The target was the FAD-binding FR-type domain of the electron transfer subunit of dihydroorotate dehydrogenase B (NAD+) from Streptococcus mutans serotype c. Its binding site consisted mostly of strands and neighboring loops, mixing nonpolar patches with charged side chains.

Target sequence: ILKENLTVVSQREIAPRIFEMVLKGDMVAQMQAGQFLHIRVPDASKLLRRPISIADINKEAQEATIIYRIEGRGTAIFSQLKAGDKLDCLGPQGNGFDL

The binder was a 124-residue nanobody, which started as: QVQLQESGGGLVQPGGSLRLSCAASGFTFRPLSSSWVRQAPGEGREWVSDISADDGSIFYADSVKGRFTIARDNVKNTLYLLMDSLKSDDTAVYYCARHDRVESDGEPGQIIHWGQGTQVTVSS

Predicted structure:
């Protein structure tokens, strides 16, 4: 399990309240589809992380995609992030896709 | 573990119709939404339709509006996509996807579950 500030490469609203965010960093080399990232909300008053599943992995580009729905304030804050922003990520965790 | 299984794909001529089904089984978390997502060869994913679990709000991509209908049967735990007036551009693998809310250490999180996909081919 690793801790790394992943870089937001891009983000778009792919359906109402559903966002696709591409993250870049060294941690991607250890990821498998179906695992989770525990992502810290970038808000000084928030110390707890949000577990968000990893939807896609491109190890060649060191990029991973998360797909999340706005559910509350934490994910609303994620949806405001822009290319170049950093996210404090802990992971990958979980078993991933079998077979 | 939640398992999603799509069915109903196949080969169809332009103007034809298909009905896709996605049966969910296994352990069920609190659902947030259910979606149909398609991916053509060499293309990225396209969110075709989504239905919200809490208020039933429905979304369709502009590319399918008026031709596709999403429906959910909560008793059978099955998601449907009724596809009419099919075009060659609709050729893709269609996946059902489901966002579930999960709790981890008292914090809300999300898991997206994917089915294995069903092939739809529209060819004259």
């Amino acid at each position: 399990i690793l801790k790394e500030n992943l870089t937001v490469v891009s983000q778009r609203e792919i359906a109402p309240r559903i966002f696709e965010m591409v993250l870049k960093g060294d941690m991607v080399a250890q990821m498998q589809a179906g695992q989770f990232l525990h992502i810290r909300v970038p808000d000084a008053s928030k110390l707890l992380r949000r577990p968000i599943s990893i939807a896609d992995i491109n190890k060649e580009a060191q990029e991973a995609t998360i797909i999340y729905r706005i559910e509350g304030r934490g994910t609303a804050i994620f949806s405001q992030l822009k290319a170049g922003d950093k996210l404090d990520c802990l992971g990958p965790q979980g078993n991933g896709f079998d077979l | 573990q939640v398992q999603l299984q799509e069915s109903g794909g196949g080969l169809v001529q332009p103007g034809g119709s298909l009905r896709l089904s996605c049966a969910a089984s296994g352990f069920t978390f609190r659902p947030l939404s259910s979606s149909w997502v398609r991916q053509a060869p060499g293309e990225g994913r396209e969110w075709v339709s989504d239905i919200s679990a809490d208020d039933g709000s429905i979304f369709y991509a502009d590319s399918v509006k008026g031709r596709f209908t999403i429906a959910r049967d909560n008793v059978k735990n099955t998601l449907y996509l009724l596809m009419d007036s099919l075009k060659s551009d609709d050729t893709a693998v269609y996946y059902c996807a489901r966002h579930d809310r999960v709790e981890s250490d008292g914090e809300p999180g999300q898991i997206i579950h994917w089915g294995q996909g069903t092939q739809v081919t529209v060819s004259s």

Residues are numbered sequentially along each chain, not by an antibody scheme. All structures and binding outcomes described here were predicted by computation, and none was measured.

In the starting model, the binder's CDR1 loop met target Arg69 and Glu71, while CDR2 reached target Ala15, Pro16 and Arg69. Framework Trp47 rested on target Ile14, Ala15 and Ile67, and CDR3 spread over much of the remaining site. Each variant was built on and compared with the best design so far, called the reference.

## Variant 1: Ser33→Gly

With Ser33→Gly in CDR1, predicted affinity increased greatly. Serine had packed against target Arg69, which glycine only grazed. The arginine lost its hydrogen bond to binder Ser52 but gained others to binder Ser35 and His99, suggesting that removing the side chain gave it room to settle differently. This variant became the reference.

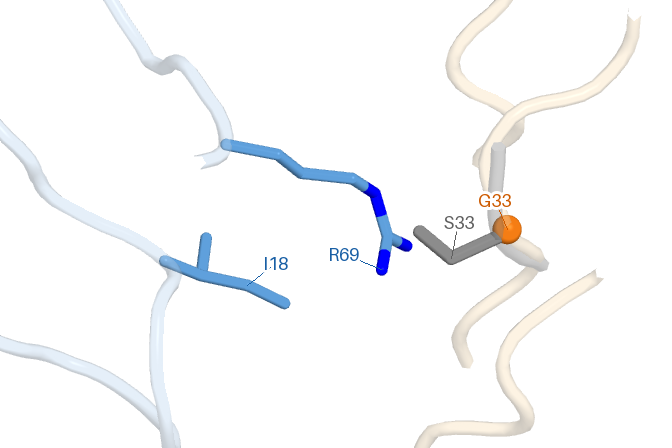
Ser33→Gly, with the old side chain in gray, the new residue in orange, and target Ile18 and Arg69 in blue. Here and below, any dashes link polar atoms that lie close in one sampled model; some don't hold up in repeat predictions, and the text doesn't count them.

## Variant 2: Phe59→Met

The CDR2 swap Phe59→Met was predicted to be harmless but no help, and was not kept. Methionine covered target Ala15 and Pro16 as phenylalanine had, so this patch seemed to need nonpolar contact more than an aromatic ring.

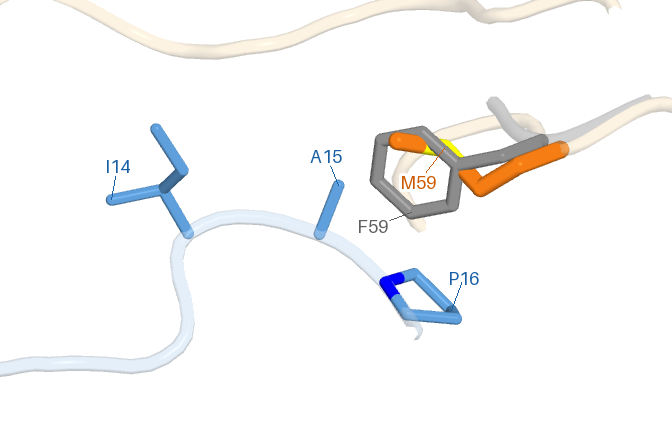
Phe59→Met beside target Ile14, Ala15 and Pro16.

## Variant 3: His99→Ile

In CDR3, His99→Ile was favored by the calculation and carried forward. Histidine had packed against target Ile67 and Arg69, hydrogen bonding to both, while isoleucine lay against target Tyr68 and Arg69. Binder Ser35 lost its bond to that arginine, but the backbone of binder Leu32 gained one, and binder Pro108 met target Arg50. A nonpolar fit against this strand, with the accompanying adjustments, apparently outweighed the lost polar contacts.

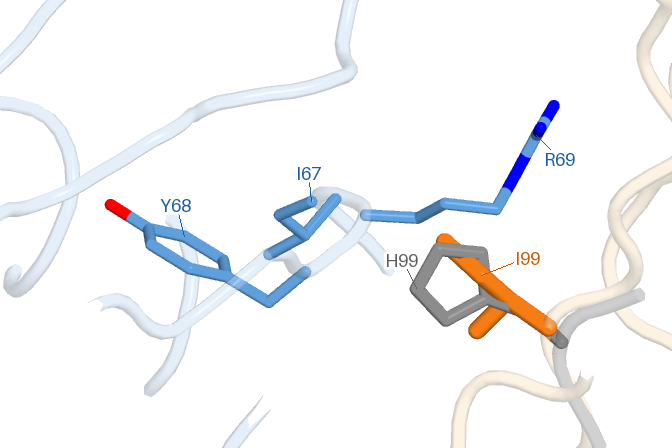
His99→Ile with target Ile67, Tyr68 and Arg69.

## Variant 4: Gln110→Met

The variant carrying Gln110→Met in CDR3 was predicted to bind far worse. Glutamine had packed against target Ile52, Tyr68 and Arg69 and hydrogen bonded to target Glu71 and the Arg69 backbone. Methionine kept the backbone pairing with target Pro51 and Ser53, but lost those other bonds and the Ile52 contact. Similar length probably could not substitute for an amide that both donates and accepts hydrogen bonds.

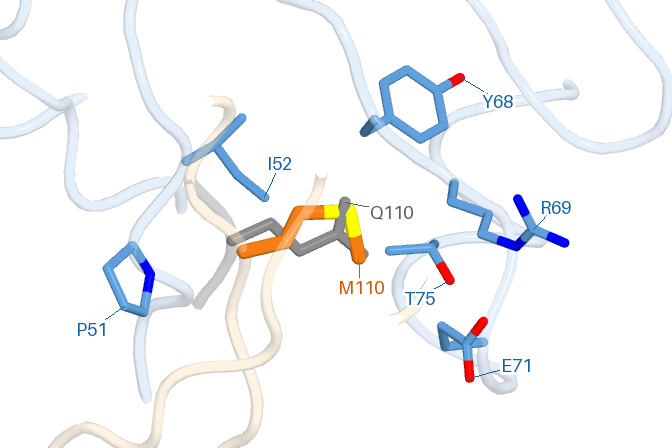
Gln110→Met among target Pro51, Ile52, Tyr68, Arg69, Glu71 and Thr75.

## Variant 5: Leu32→Phe and Gly109→Arg

Combining Leu32→Phe in CDR1 with Gly109→Arg in CDR3 was strongly disfavored by the calculation. Leucine had contacted target Arg69 and Glu71, and glycine had lightly brushed target Pro51 and Glu71. No reliable bound arrangement emerged for the variant. Either larger residue might have crowded the interface, but their effects could not be separated.

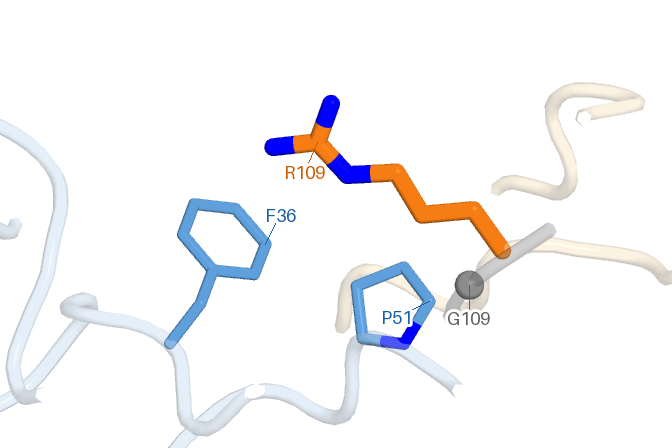
Gly109→Arg near target Phe36 and Pro51.

## Variant 6: Asp54→Trp and Ile99→Tyr

When Asp54→Trp in CDR2 accompanied Ile99→Tyr in CDR3, predicted affinity decreased. Aspartate had only skimmed target Arg17, and tryptophan found no lasting partner. Tyrosine kept contact with target Arg69 but not Tyr68, and binder Leu32 lost its backbone bond. The ring may have fitted poorly at position 99, though either swap could have contributed.

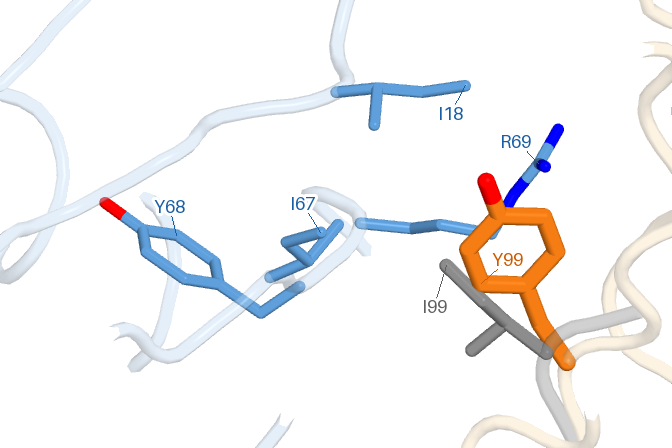
Ile99→Tyr with target Ile18, Ile67, Tyr68 and Arg69.

## Variant 7: Ile112→Leu

Ile112→Leu, late in CDR3, left predicted affinity about the same, so the reference stood. Both isomers packed against target Ile67 and bonded through their backbone to target Ser53. The position of the side chain's branch appeared to matter little here.

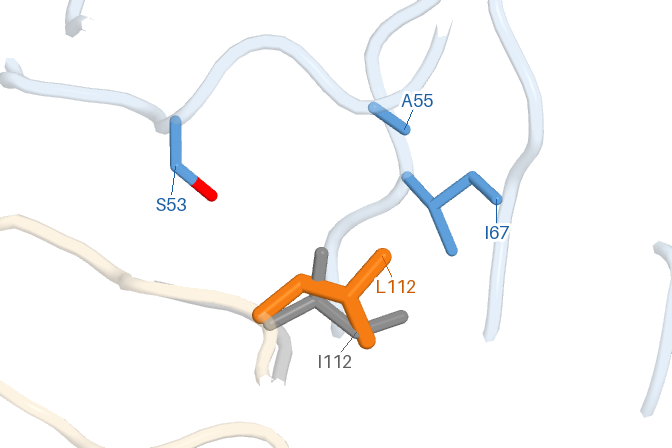
Ile112→Leu beside target Ser53, Ala55 and Ile67.

## Variant 8: Ile99→Arg

The CDR3 swap Ile99→Arg was predicted to be very harmful. Arginine gave up target Tyr68, touched target Ile18, and brought its positive charge close to target Arg69. Repulsion was a plausible cause. New salt bridges elsewhere, including one from binder Asp54 to target Arg69, evidently did not compensate.

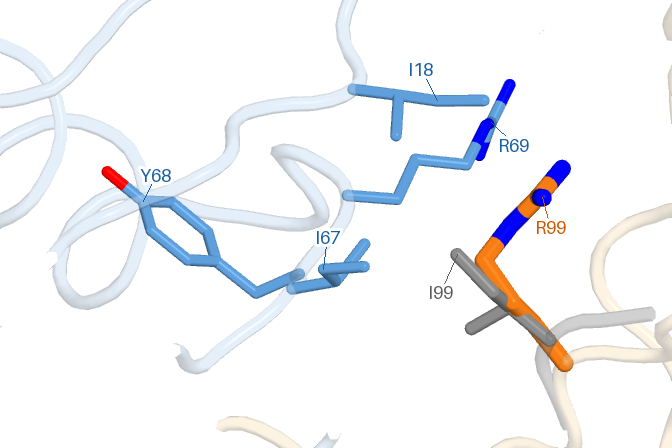
Ile99→Arg among target Ile18, Ile67, Tyr68 and Arg69.

## Variant 9: Pro108→Leu and Gln110→Glu

With Pro108→Leu and Gln110→Glu together in CDR3, the nanobody was predicted to bind far worse, and its placement on the target was uncertain. Proline had rested against target Arg50. Glutamate resembles glutamine in shape but lacks its amide donor, and would have put negative charge near target Glu71. That offered a possible explanation, without excluding a role for the proline swap.

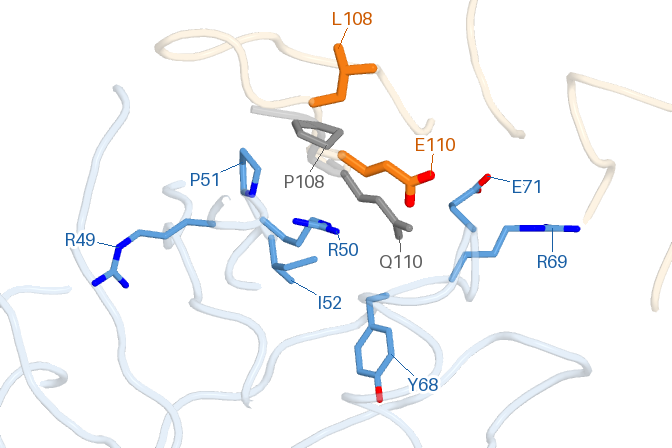
Pro108→Leu and Gln110→Glu with target Arg49 through Ile52, Tyr68, Arg69 and Glu71.

## Variant 10: Arg101→Leu and Pro108→Leu

The CDR3 pair Arg101→Leu and Pro108→Leu was neither favored nor disfavored by the calculation, and was not retained. Binder Leu101 still packed against target Glu71, without arginine's salt bridge, and binder Gln110 lost its bond to that glutamate. Binder Leu108 made only glancing contact around target Arg50. Its tolerance here pointed toward Gln110→Glu as the likelier problem in the previous variant.

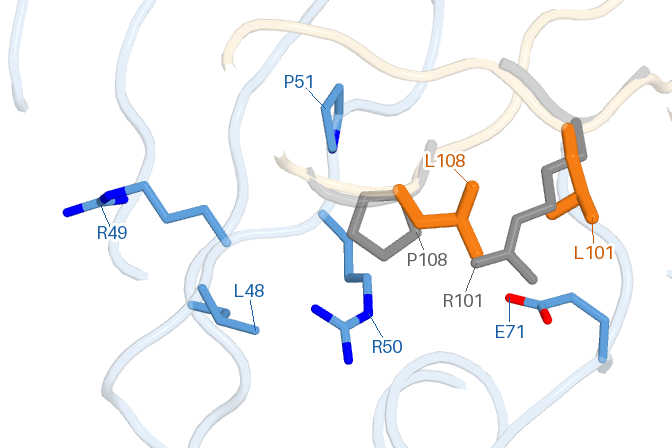
Arg101→Leu and Pro108→Leu with target Leu48 through Pro51 and Glu71.

## Variant 11: Gln110→Thr

After Gln110→Thr in CDR3, predicted affinity decreased sharply. The model gave no dependable complex from which to read new contacts. Threonine is polar but short and branched, so it probably could not reach the target Arg69 backbone as glutamine had.

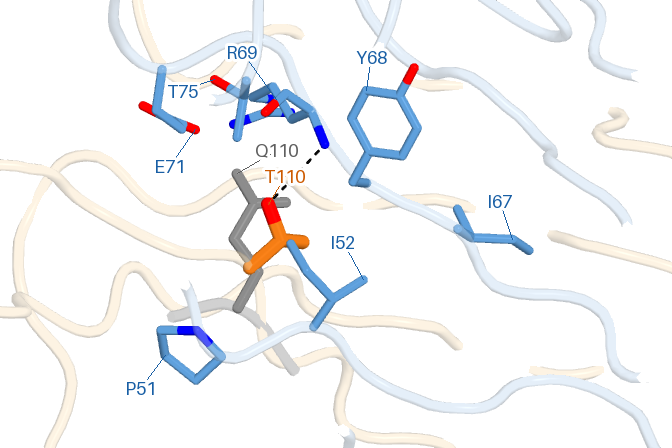
Gln110→Thr amid target Pro51, Ile52, Ile67, Tyr68, Arg69, Glu71 and Thr75.

## Variant 12: Gln110→Ala

Gln110→Ala, at the same position, was predicted to be severely harmful and left the binding geometry unresolved. Alanine retains the backbone groups that had paired with target Pro51 and Ser53. Those alone were apparently insufficient without glutamine's packing and side-chain hydrogen bonds.

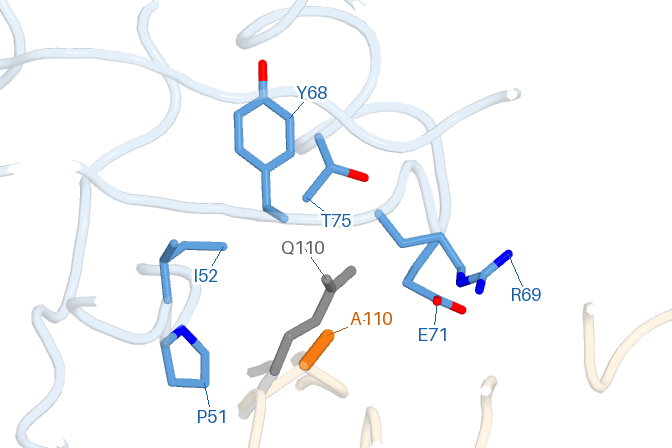
Gln110→Ala with target Pro51, Ile52, Tyr68, Arg69, Glu71 and Thr75.

## Variant 13: Leu32→Asn

In CDR1, Leu32→Asn was heavily disfavored by the calculation. Asparagine kept the backbone bond to target Arg69 and replaced leucine's packing against target Glu71 with a hydrogen bond. Meanwhile, binder Ile99 lost contact with target Tyr68 and Arg69. The new bond may not have repaid the lost packing and the cost of stripping water from an amide.

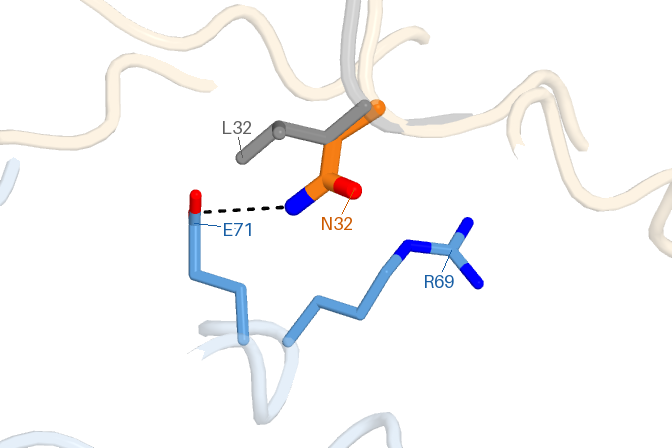
Leu32→Asn beside target Arg69 and Glu71.

## Variant 14: Ser104→Val and Ile111→Lys

Together, the CDR3 swaps Ser104→Val and Ile111→Lys were predicted to be helpful, and both entered the reference. Serine had packed only against target Pro51, whereas valine also reached target Phe36 and His38. Lysine preserved isoleucine's contacts with target Phe36 and Ser53. Nearby, binder Asp105 gained a hydrogen bond to target Gln93, and binder Glu107 gained one to the target Arg49 backbone. Valine's nonpolar surface plausibly suited the cluster of rings, but neither swap was tested alone.

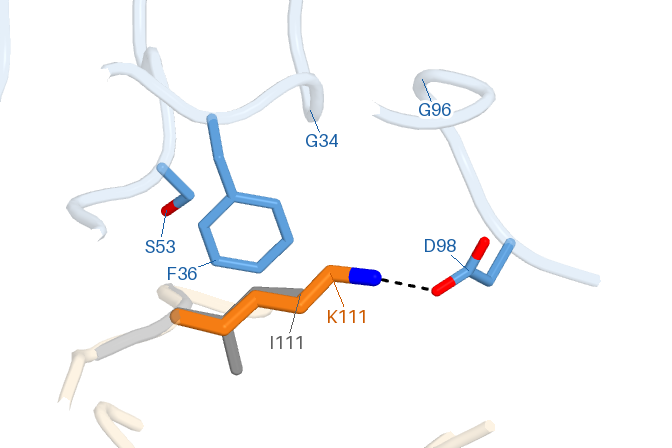
Ile111→Lys with target Gly34, Phe36, Ser53, Gly96 and Asp98.

## Variant 15: Asp105→Gly

Asp105→Gly in CDR3 made little difference to predicted affinity and was not adopted. The hydrogen bond to target Gln93 disappeared, as did binder Glu107's bonds to target His38 and Arg49. These polar contacts may have added little over the bonds that water could supply.

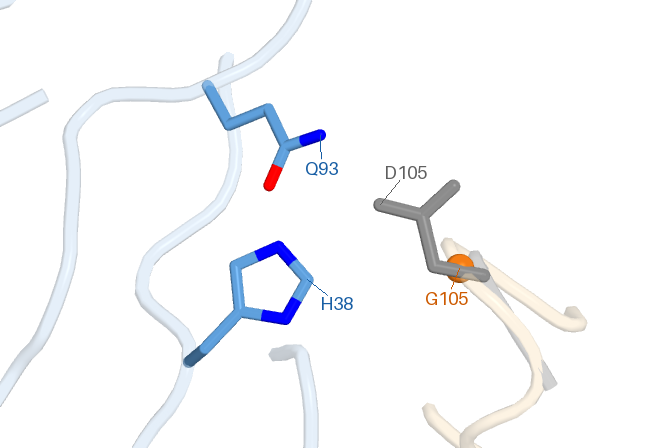
Asp105→Gly near target His38 and Gln93.

## Variant 16: Lys111→Asp

With the CDR3 charge reversal Lys111→Asp, the nanobody was predicted to bind about as well, and lysine stayed. Aspartate still touched target Phe36 and exchanged packing against target Ser53 for a hydrogen bond. Positive charge thus seemed unnecessary here, hinting that valine had mattered more in the earlier pair.

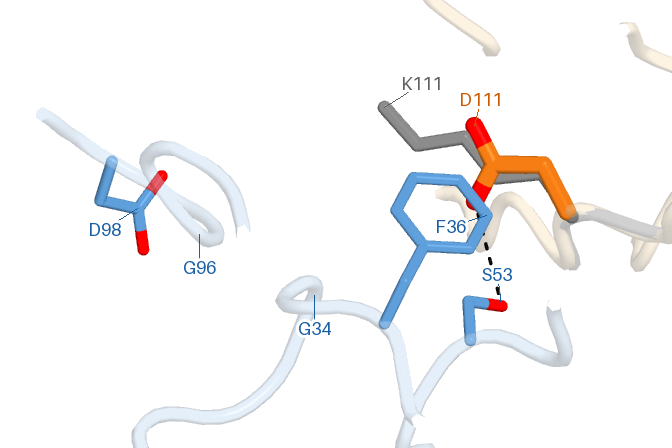
Lys111→Asp among target Gly34, Phe36, Ser53, Gly96 and Asp98.

## Variant 17: Gly109→Trp

Gly109→Trp in CDR3 caused a large decrease in predicted affinity. Where glycine had scarcely met the target, tryptophan lay against its Phe36 and Pro51. However, binder Val102 and Val104 both lost target Phe36, and Val104 also lost target His38. The bulky ring seemed to displace its neighbors from a surface they already covered well.

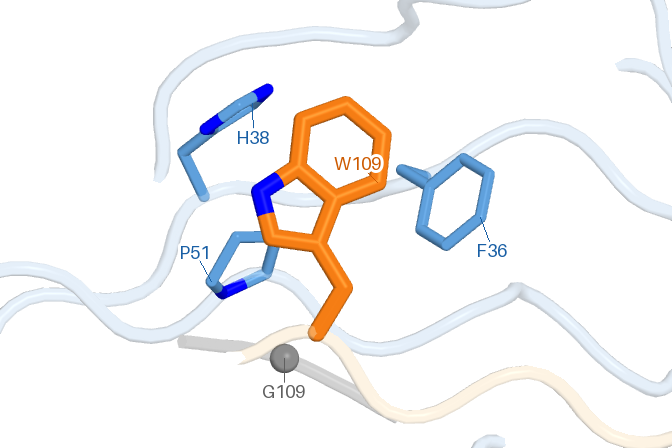
Gly109→Trp beside target Phe36, His38 and Pro51.

## Variant 18: Ile99→Val

The CDR3 swap Ile99→Val was predicted to be roughly neutral, leaving the reference unchanged. Isoleucine had touched target Ile67, Tyr68 and Arg69 in this reference, while valine kept only Arg69, and binder Leu32 lost its backbone bond. The contacts did not explain why these losses cost so little.

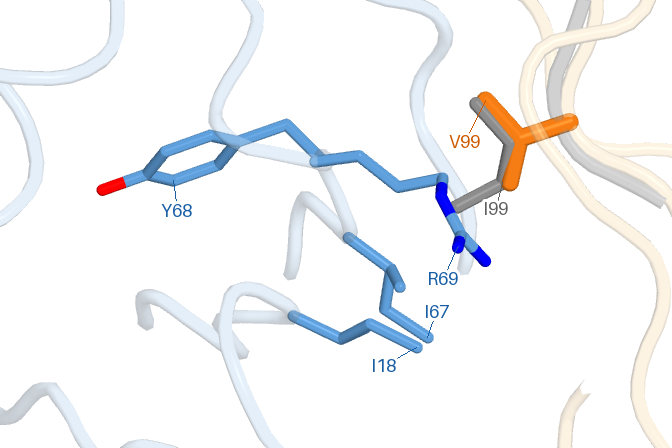
Ile99→Val with target Ile18, Ile67, Tyr68 and Arg69.

## The resulting design

The best design overall was variant 14, carrying Ser33→Gly, His99→Ile, Ser104→Val and Ile111→Lys. It was predicted to bind far better than the start, and its interface was modeled with confidence.

Final sequence: QVQLQESGGGLVQPGGSLRLSCAASGFTFRPLGSSWVRQAPGEGREWVSDISADDGSIFYADSVKGRFTIARDNVKNTLYLLMDSLKSDDTAVYYCARIDRVEVDGEPGQKIHWGQGTQVTVSS

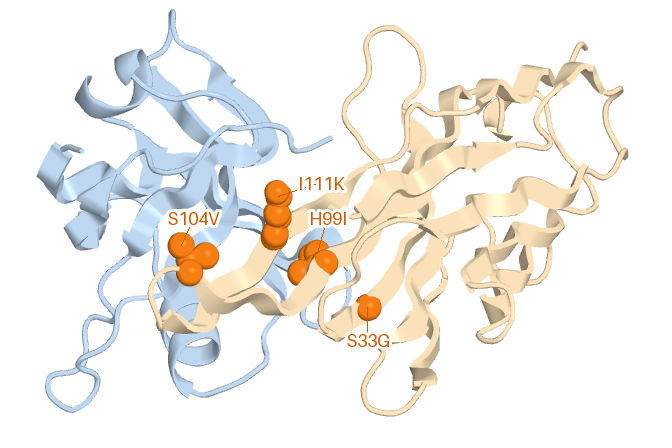
The whole final complex, with the target in pale blue, the binder in pale orange, and side chains that differ from the start as orange spheres.

## What this target wanted from a binder

The predictions most consistently favored glutamine at binder position 110, where it joined backbone pairing at target Pro51 and Ser53 to an amide reaching the Arg69 backbone. Around that arginine, they favored binder Gly33, nonpolar Leu32, and isoleucine or valine at position 99. Binder Val104 over target Phe36, His38 and Pro51 was favored too, though only tested in company with a swap at 111.

Binder Trp47 supplied nonpolar packing and binder Asp50 a salt bridge to target Arg69, but neither was varied. Binder positions 59 and 112 accepted similar nonpolar side chains, while 101, 105, 108 and 111 tolerated larger chemical changes.

The predictions argued against replacing binder Gln110, putting positive charge at 99, making 32 polar, or adding bulk at 109. Overall, they favored preserving the fit around target Arg69 and Phe36 over adding contacts that disturbed it.